The target is a nuclear transport factor 2 family protein from Pseudonocardiaceae.

Target sequence: MHPYAAGIAAHDIERTIGMLAPDVVLHSPILASYRFRGAPDVASVLSAAAAVVHEPEVVADFGDDDRRLVGIRATVGARPIEITHLLRLDESDQVSEIRLFVRPLPGLAALLAGLGPRLAARHSWARATITRFATRPIAAIAPFYDRVATRLVTR

Starting minibinder: RRRREREARREVREIEREADRRYRRLRREFWREYRRLRRRLRDGGGDGDADRRFRRELVRAFARFVAKFVKLYARFFRRVLRVLAAA

This is the structural model for those sequences.
Amino acid sequence: MHPYAAGIAAHDIERTIGMLAPDVVLHSPILASYRFRGAPDVASVLSAAAAVVHEPEVVADFGDDDRRLVGIRATVGARPIEITHLLRLDESDQVSEIRLFVRPLPGLAALLAGLGPRLAARHSWARATITRFATRPIAAIAPFYDRVATRLVTR
Amino acid sequence: RRRREREARREVREIEREADRRYRRLRREFWREYRRLRRRLRDGGGDGDADRRFRRELVRAFARFVAKFVKLYARFFRRVLRVLAAA
């Protein structure tokens, strides 16, 4: 098991953060254009995610010296999620790029609602409050949309 | 300054609790209607008309839920923004 994945599985986010290259870039599963850059910022995001994501289980861990794919099954609140980390490794075996993918939609929305305010709180309580309220409609509607869409697009 | 922040936090919590109560009511209304529609579908014996009626009514229930939630939530969010601006 790659050390990045082992840290997640053991609830030891410091181990996972220790793998980050100084110039690491993280691509959010939510924000289309924004990239988190630099080990301190990316570590902050991963730490906030660790506070929200519960009972992580590594269900995939494969790749080569260059790229790694780590699949995680977990929950956010009562919502099951699957998170995939597509990693690029540098010559020093540090993680230089992380691309995150999350399913299903209700779980992703719950993750947004938990993570967004935590990241905004780094700046101020007011910003965290605005973010909490701004993300709530997505988290509130997504489970109902999922049920309805299922009935519409399947038999 | 700290007093103002504590008061603002208290006001936001009150708004949030009220919003949560109203949301839970809307949630219960939707699931109650959903279960009612599911029972009708079962009782319809699986014919094509029953299935079409179920899907139509489900979309209507979802549209009502979304409309009520958005209207309600816009009001609560505007209240929160006013509290934050005053602090």

All structures and changes in binding described here were computed, not measured.

## Design 1: Y73->H

Y73, in the binder's second helix, hydrogen-bonded to the backbone of target F133 and lay against F133, R136 and P137. With Y73->H, predicted binding improved, and this design became the running best.

Histidine kept all of those contacts. Nearby, binder E16 gained a salt bridge to target R136, and binder Y23 shifted from A140 to R136. The smaller ring may have let R136 settle more favorably among its neighbors.

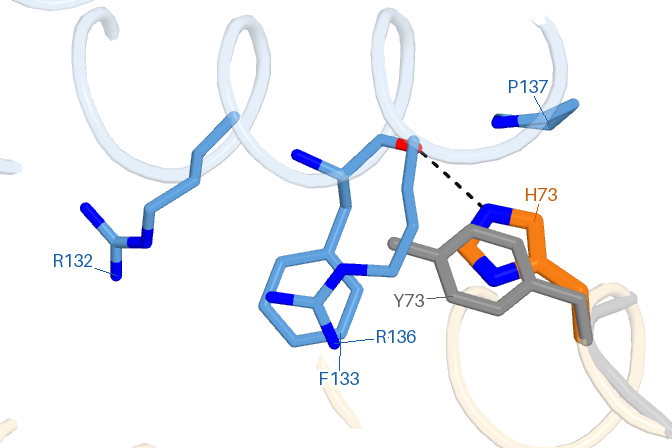
Y73->H beside target R132, F133, R136 and P137, with the old side chain in gray, the new one in orange and target residues in blue. Here and below, any dashes link polar atoms that lie close in one sampled model; some don't hold up in repeat predictions, and the text doesn't count them.

## Design 2: D20->W and Y34->Q

In the binder's first helix, D20 formed a salt bridge with target R136, while Y34 rested on R147 and hydrogen-bonded to R151. Swapping in D20->W and Y34->Q made the design far less likely to bind, by the model.

No reliable bound arrangement emerged. Losing either the charge pair or the ring against R147 could have been responsible.

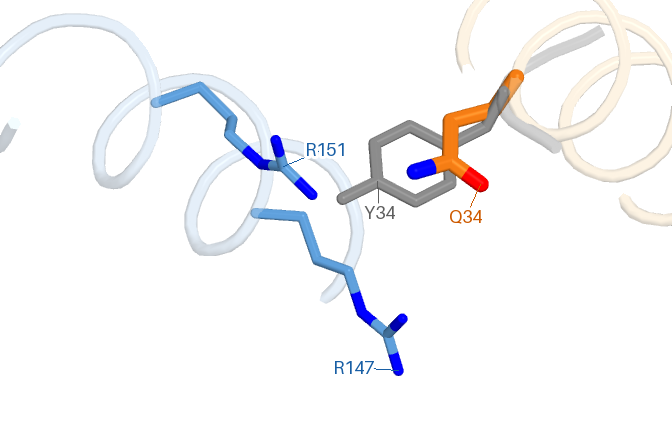
Y34->Q with target R147 and R151.

## Design 3: R9->Y and Y23->N

The swaps R9->Y and Y23->N changed first-helix residues that touched target W125 and R136, respectively. The design ranked far worse than the running best.

The model could not place the binder with confidence. Asparagine may have been too short to cover R136 as tyrosine had, though a cost from the new ring at position 9 was also possible.

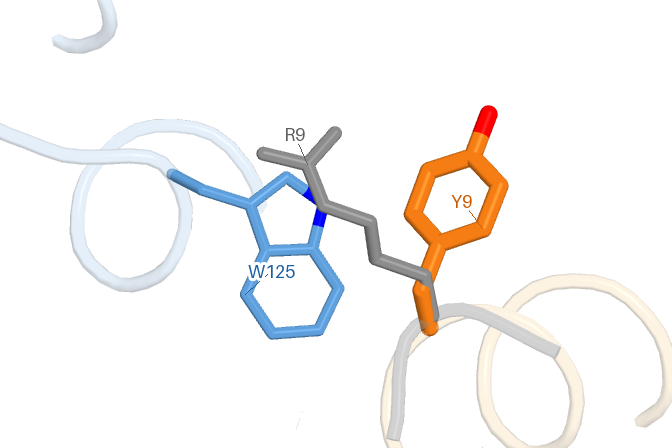
R9->Y with target W125.

## Design 4: F77->L and L81->A

Toward the end of the binder's second helix, F77 sat against target F133 and A134, and L81 grazed I130. Together, F77->L and L81->A were predicted to be strongly deleterious.

The binder's position became uncertain. Both swaps shrank hydrophobic side chains, plausibly leaving this greasy stretch of the target poorly covered.

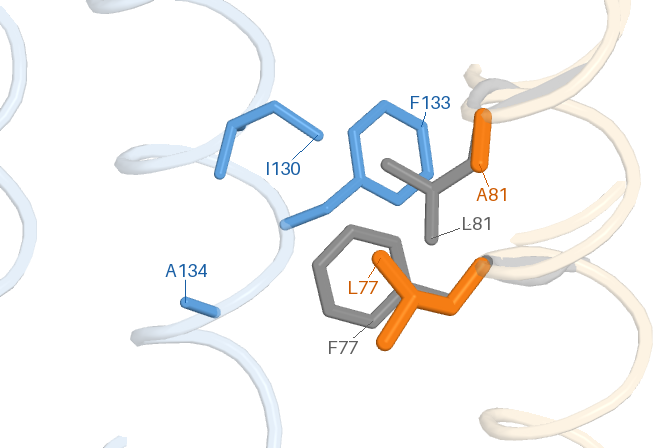
F77->L and L81->A with target I130, F133 and A134.

## Design 5: E16->Y

Binder E16 lay along target R132 and F133 and formed salt bridges with R132 and R136. After E16->Y, the modelled interaction got weaker.

Tyrosine still touched R132 and F133, and binder V12 picked up target T129, but the salt bridges were gone. Beside these arginines, a negative charge seemed to be worth more than an aromatic ring.

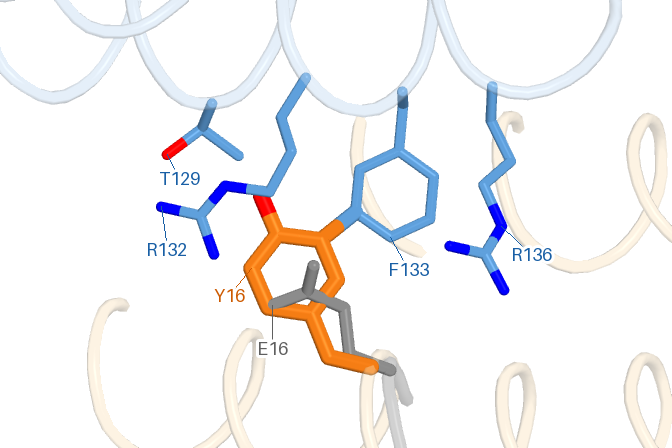
E16->Y with target T129, R132, F133 and R136.

## Design 6: R27->V

R27, in the binder's first helix, leaned on the ring of target F144. The R27->V swap reduced predicted binding.

Valine still reached F144, but binder F65 lost touch with target I141. Arginine's long, flexible chain probably fitted the ring better than a short, branched one, and valine is also less comfortable in a helix.

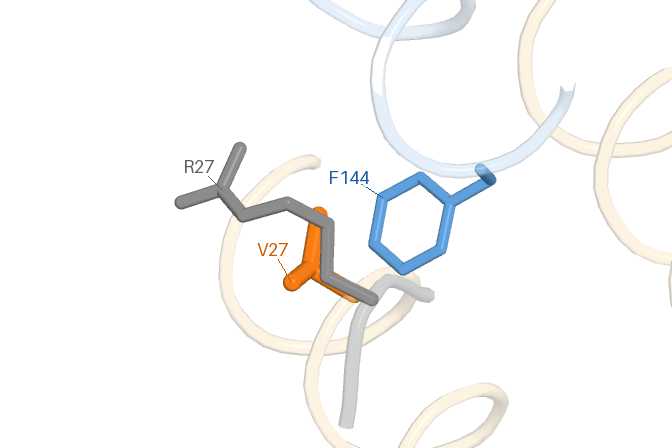
R27->V with target F144.

## Design 7: R9->Q

Binder R9 rested against target W125 at one end of the interface. R9->Q was predicted to be neutral, so the running best stayed as it was.

Glutamine kept the contact, suggesting that W125 did not need a positive partner. A salt bridge appeared far away, between binder D51 and target R151, without a net benefit.

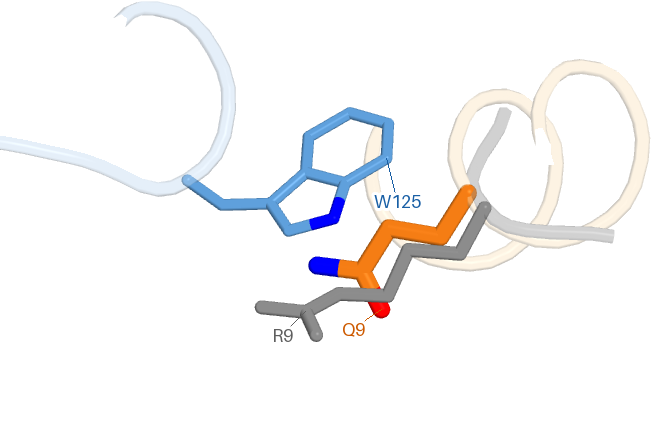
R9->Q with target W125.

## Design 8: W31->N and L84->Y

Binder W31 covered target F144 and R147, while L84, near the binder's C-terminus, nestled among W125, A126 and I130. With W31->N and L84->Y, the modelled interaction got much weaker.

Asparagine hydrogen-bonded to R147 but left F144. Tyrosine kept leucine's partners and added a hydrogen bond to T129. The new polar contacts apparently could not make up for the lost tryptophan surface, a crowded fit at position 84, or both.

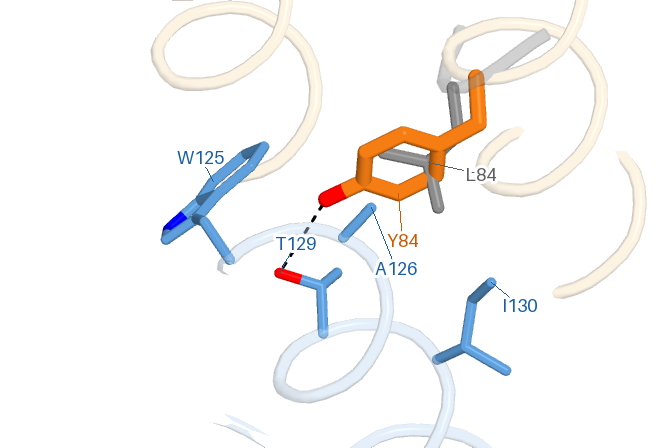
L84->Y with target W125, A126, T129 and I130.

## Design 9: R9->I and R27->I

R9->I and R27->I replaced the binder arginines that lay on target W125 and F144. This design ranked far below the running best.

Both isoleucines still touched their aromatic partners, but binder F65 lost I141 and binder F69 lost R136. The F65 change echoed R27->V, hinting that a side chain branched close to the backbone fitted position 27 poorly, although position 9 may have contributed too.

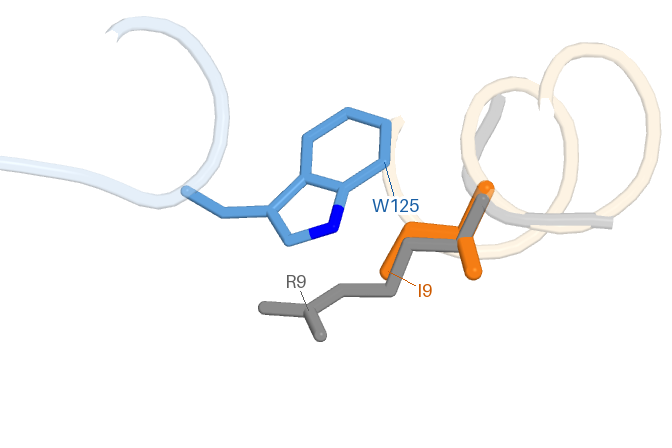
R9->I with target W125.

## Design 10: R9->K and R38->K

Binder R9 contacted target W125, and R38 pressed against target R151 despite their matching charges. Predicted binding was essentially unchanged by R9->K and R38->K, and neither was carried forward.

K9 stayed on W125. K38 no longer pressed against R151 but remained close, so the likely repulsion persisted.

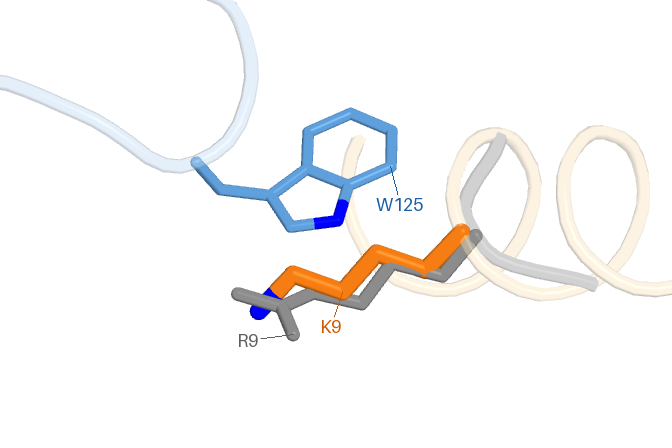
R9->K with target W125.

## Design 11: D43->A

D43, at the end of the binder's first helix, had no lasting contact with the target. The D43->A design ranked about level with the running best and was not kept.

Alanine made no steady contact either, as expected for a position outside the interface.

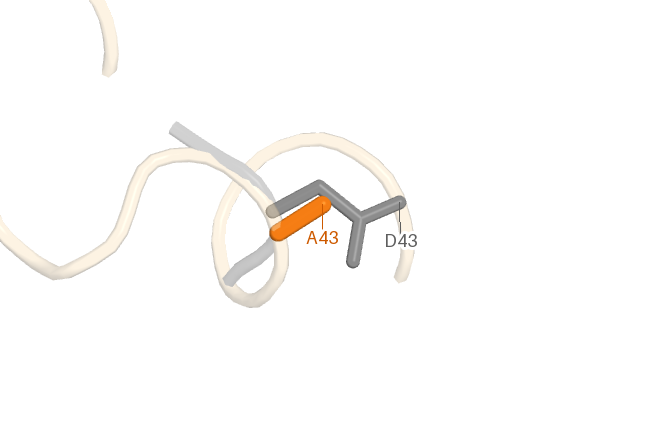
D43->A, with no target residue near enough to be drawn.

## Design 12: L84->Q

Binder L84 filled a mostly hydrophobic patch formed by target W125, A126 and I130. L84->Q left the design less likely to bind, by the model.

Glutamine touched A126 and T129 but lost W125 and I130. Its polar amide was probably a poor match for those large nonpolar side chains.

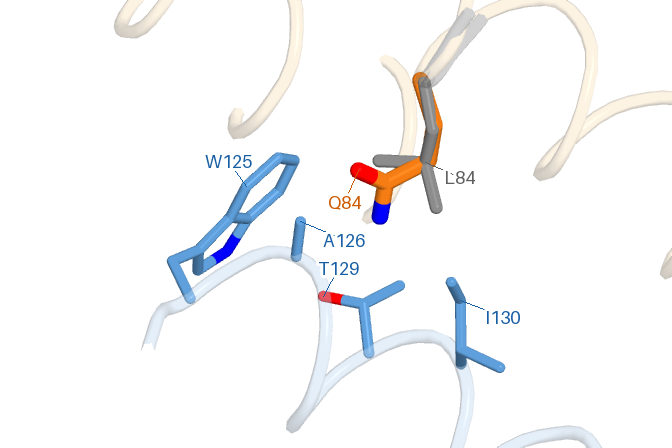
L84->Q with target W125, A126, T129 and I130.

## Design 13: F65->K and F77->Y

In the binder's second helix, F65 met target I141 and F144, and F77 met F133 and A134. Combining F65->K with F77->Y sharply reduced predicted binding.

The model found no convincing way to dock the binder. Each swap brought a polar group to a nonpolar contact, a charge in one case and a hydroxyl in the other, and either might have been costly to bury.

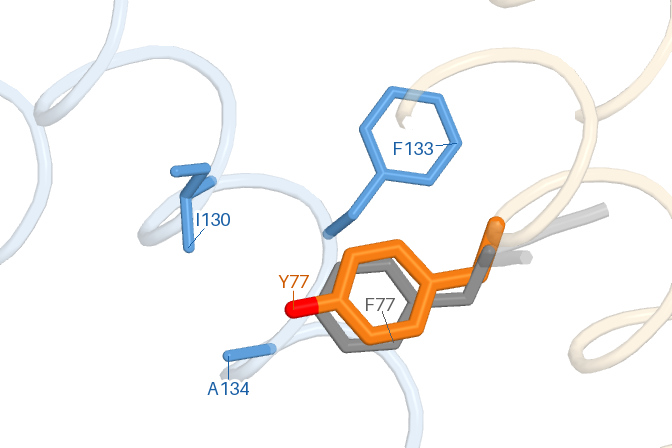
F77->Y with target I130, F133 and A134.

## Design 14: L58->I

Binder L58, early in the second helix, lay against target V148 and R151. The modelled interaction was about as strong after L58->I, and leucine was retained.

Isoleucine only brushed V148. The position seemed to tolerate a looser fit from a hydrophobic residue of the same size.

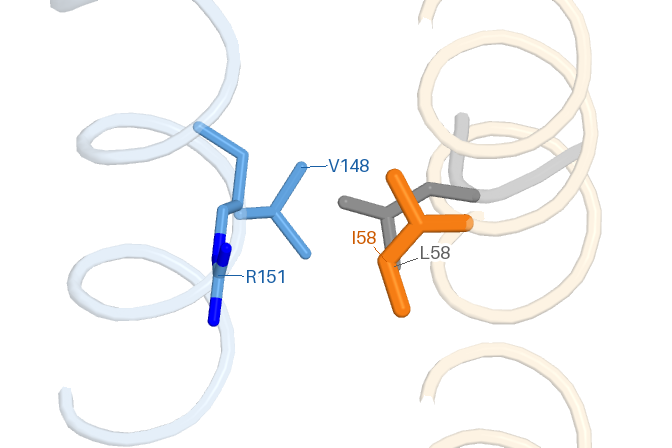
L58->I with target V148 and R151.

## Design 15: V70->L

V70, midway along the binder's second helix, made no consistent contact with the target. V70->L was predicted to be beneficial, and the design, which also carried H73, became the running best.

Leucine reached target P137. Its extra length probably added hydrophobic contact where valine had fallen short, and its greater preference for helices may have helped.

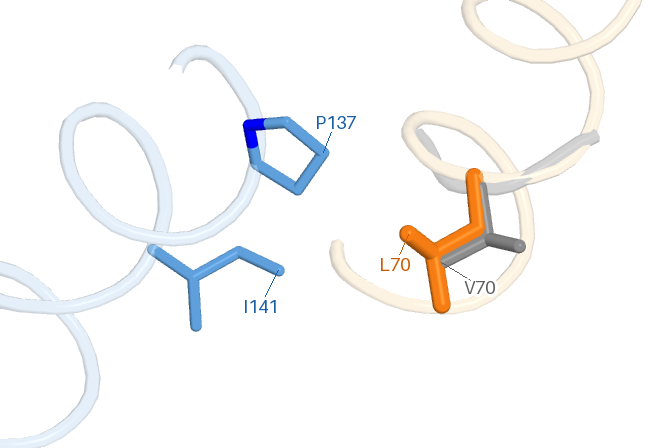
V70->L with target P137 and I141.

## Design 16: F65->L and F69->H

Binder F65 touched target I141 and F144, and F69 spanned R136, P137 and A140. The design with F65->L and F69->H ranked much worse.

L65 held only F144, while H69 touched A140 and I141 but left R136 and P137. Binder H73 also lost R136, though V12 gained T129 and F77 gained I130. Smaller or more polar side chains probably filled the middle of the interface less well, but the two effects could not be separated.

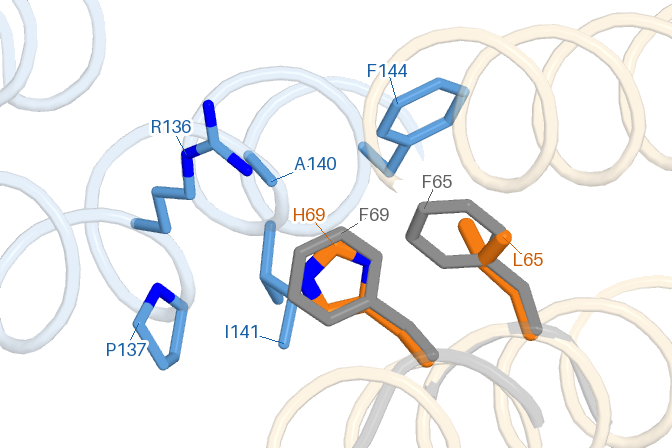
F69->H and F65->L with target R136, P137, A140, I141 and F144.

## Design 17: L58->G and L81->K

Binder L58 contacted target V148 and R151, and L81 lightly touched I130. Predicted binding fell steeply with L58->G and L81->K.

Neither new residue held a steady contact. Binder F69 lost R136, R38 was no longer close to R151, and F77 gained I130. Glycine removed a side chain and may have loosened the helix, while lysine put a charge near a nonpolar patch; either could explain the drop.

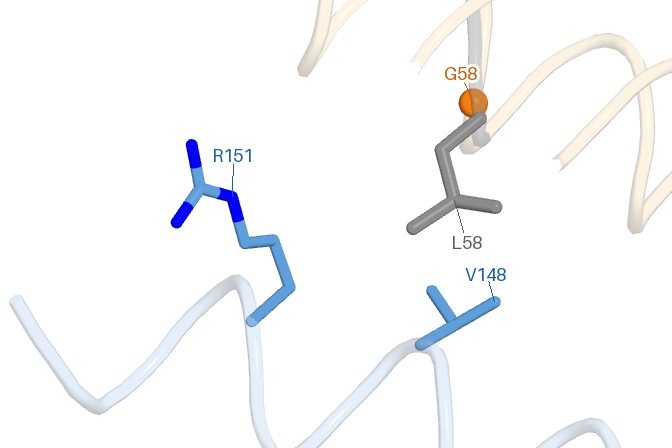
L58->G with target V148 and R151.

## Design 18: R38->E and V80->A

Binder R38 sat near the like-charged target R151, and V80 touched target F133. With R38->E and V80->A, the modelled interaction got stronger, giving a new running best.

E38 formed a salt bridge with R151, and A80 stayed against F133. Binder Y34 gained a hydrogen bond to R151, V12 reached T129, and I15 reached F133. Turning repulsion into attraction was a plausible cause, but the smaller alanine may also have let the helices close around F133, and neither swap was tested alone.

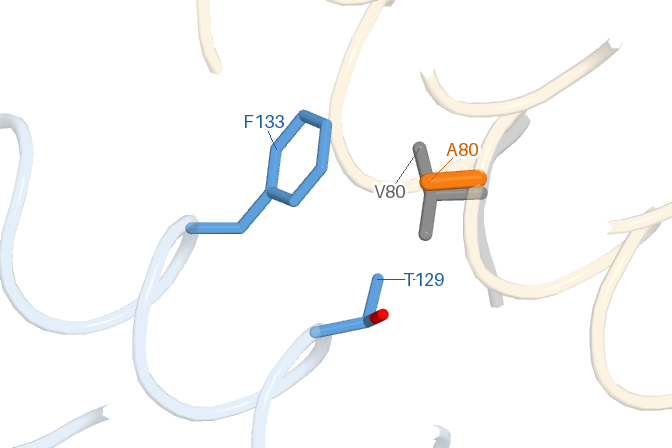
V80->A with target T129 and F133.

## What the target wants

The best design overall carried R38->E, V70->L, Y73->H and V80->A. It ranked far better than the starting binder, with a confidently predicted interface.

Final sequence: RRRREREARREVREIEREADRRYRRLRREFWREYRRLERRLRDGGGDGDADRRFRRELVRAFARFVAKFLKLHARFFRRALRVLAAA

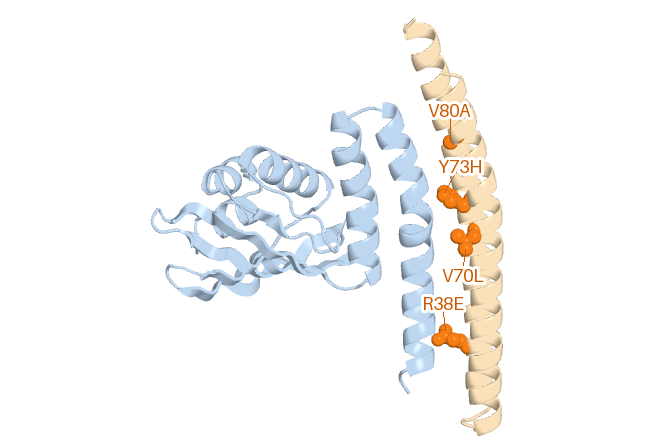
The final complex, with the target in pale blue, the binder in pale orange and side chains that differ from the start as orange spheres.

The predictions favor broad hydrophobic coverage of the target's helical surface from W125 to L152. Binder F30, W31, F62, F65 and F69 covered the stretch from P137 to V148, with leucine at 70 reaching P137. F77, L81 and L84 gathered around I130, and histidine at 73 kept the hydrogen bond to the backbone of F133 with a smaller ring than tyrosine.

They also favor acidic partners for the target's arginines: binder E16 for R132, D20 for R136 and E38 for R151, with Y23 and Y34 lying against R136 and R147. Of these, only E16 was tested on its own. Binder position 9 accepted glutamine or lysine, 58 accepted isoleucine, and 43 accepted alanine.

The model disfavored trading away the charge at 16, putting valine or isoleucine at 27, and placing a polar amide at 84. Shrinking the large interface side chains or making them polar also looks best avoided, although that evidence came from paired swaps.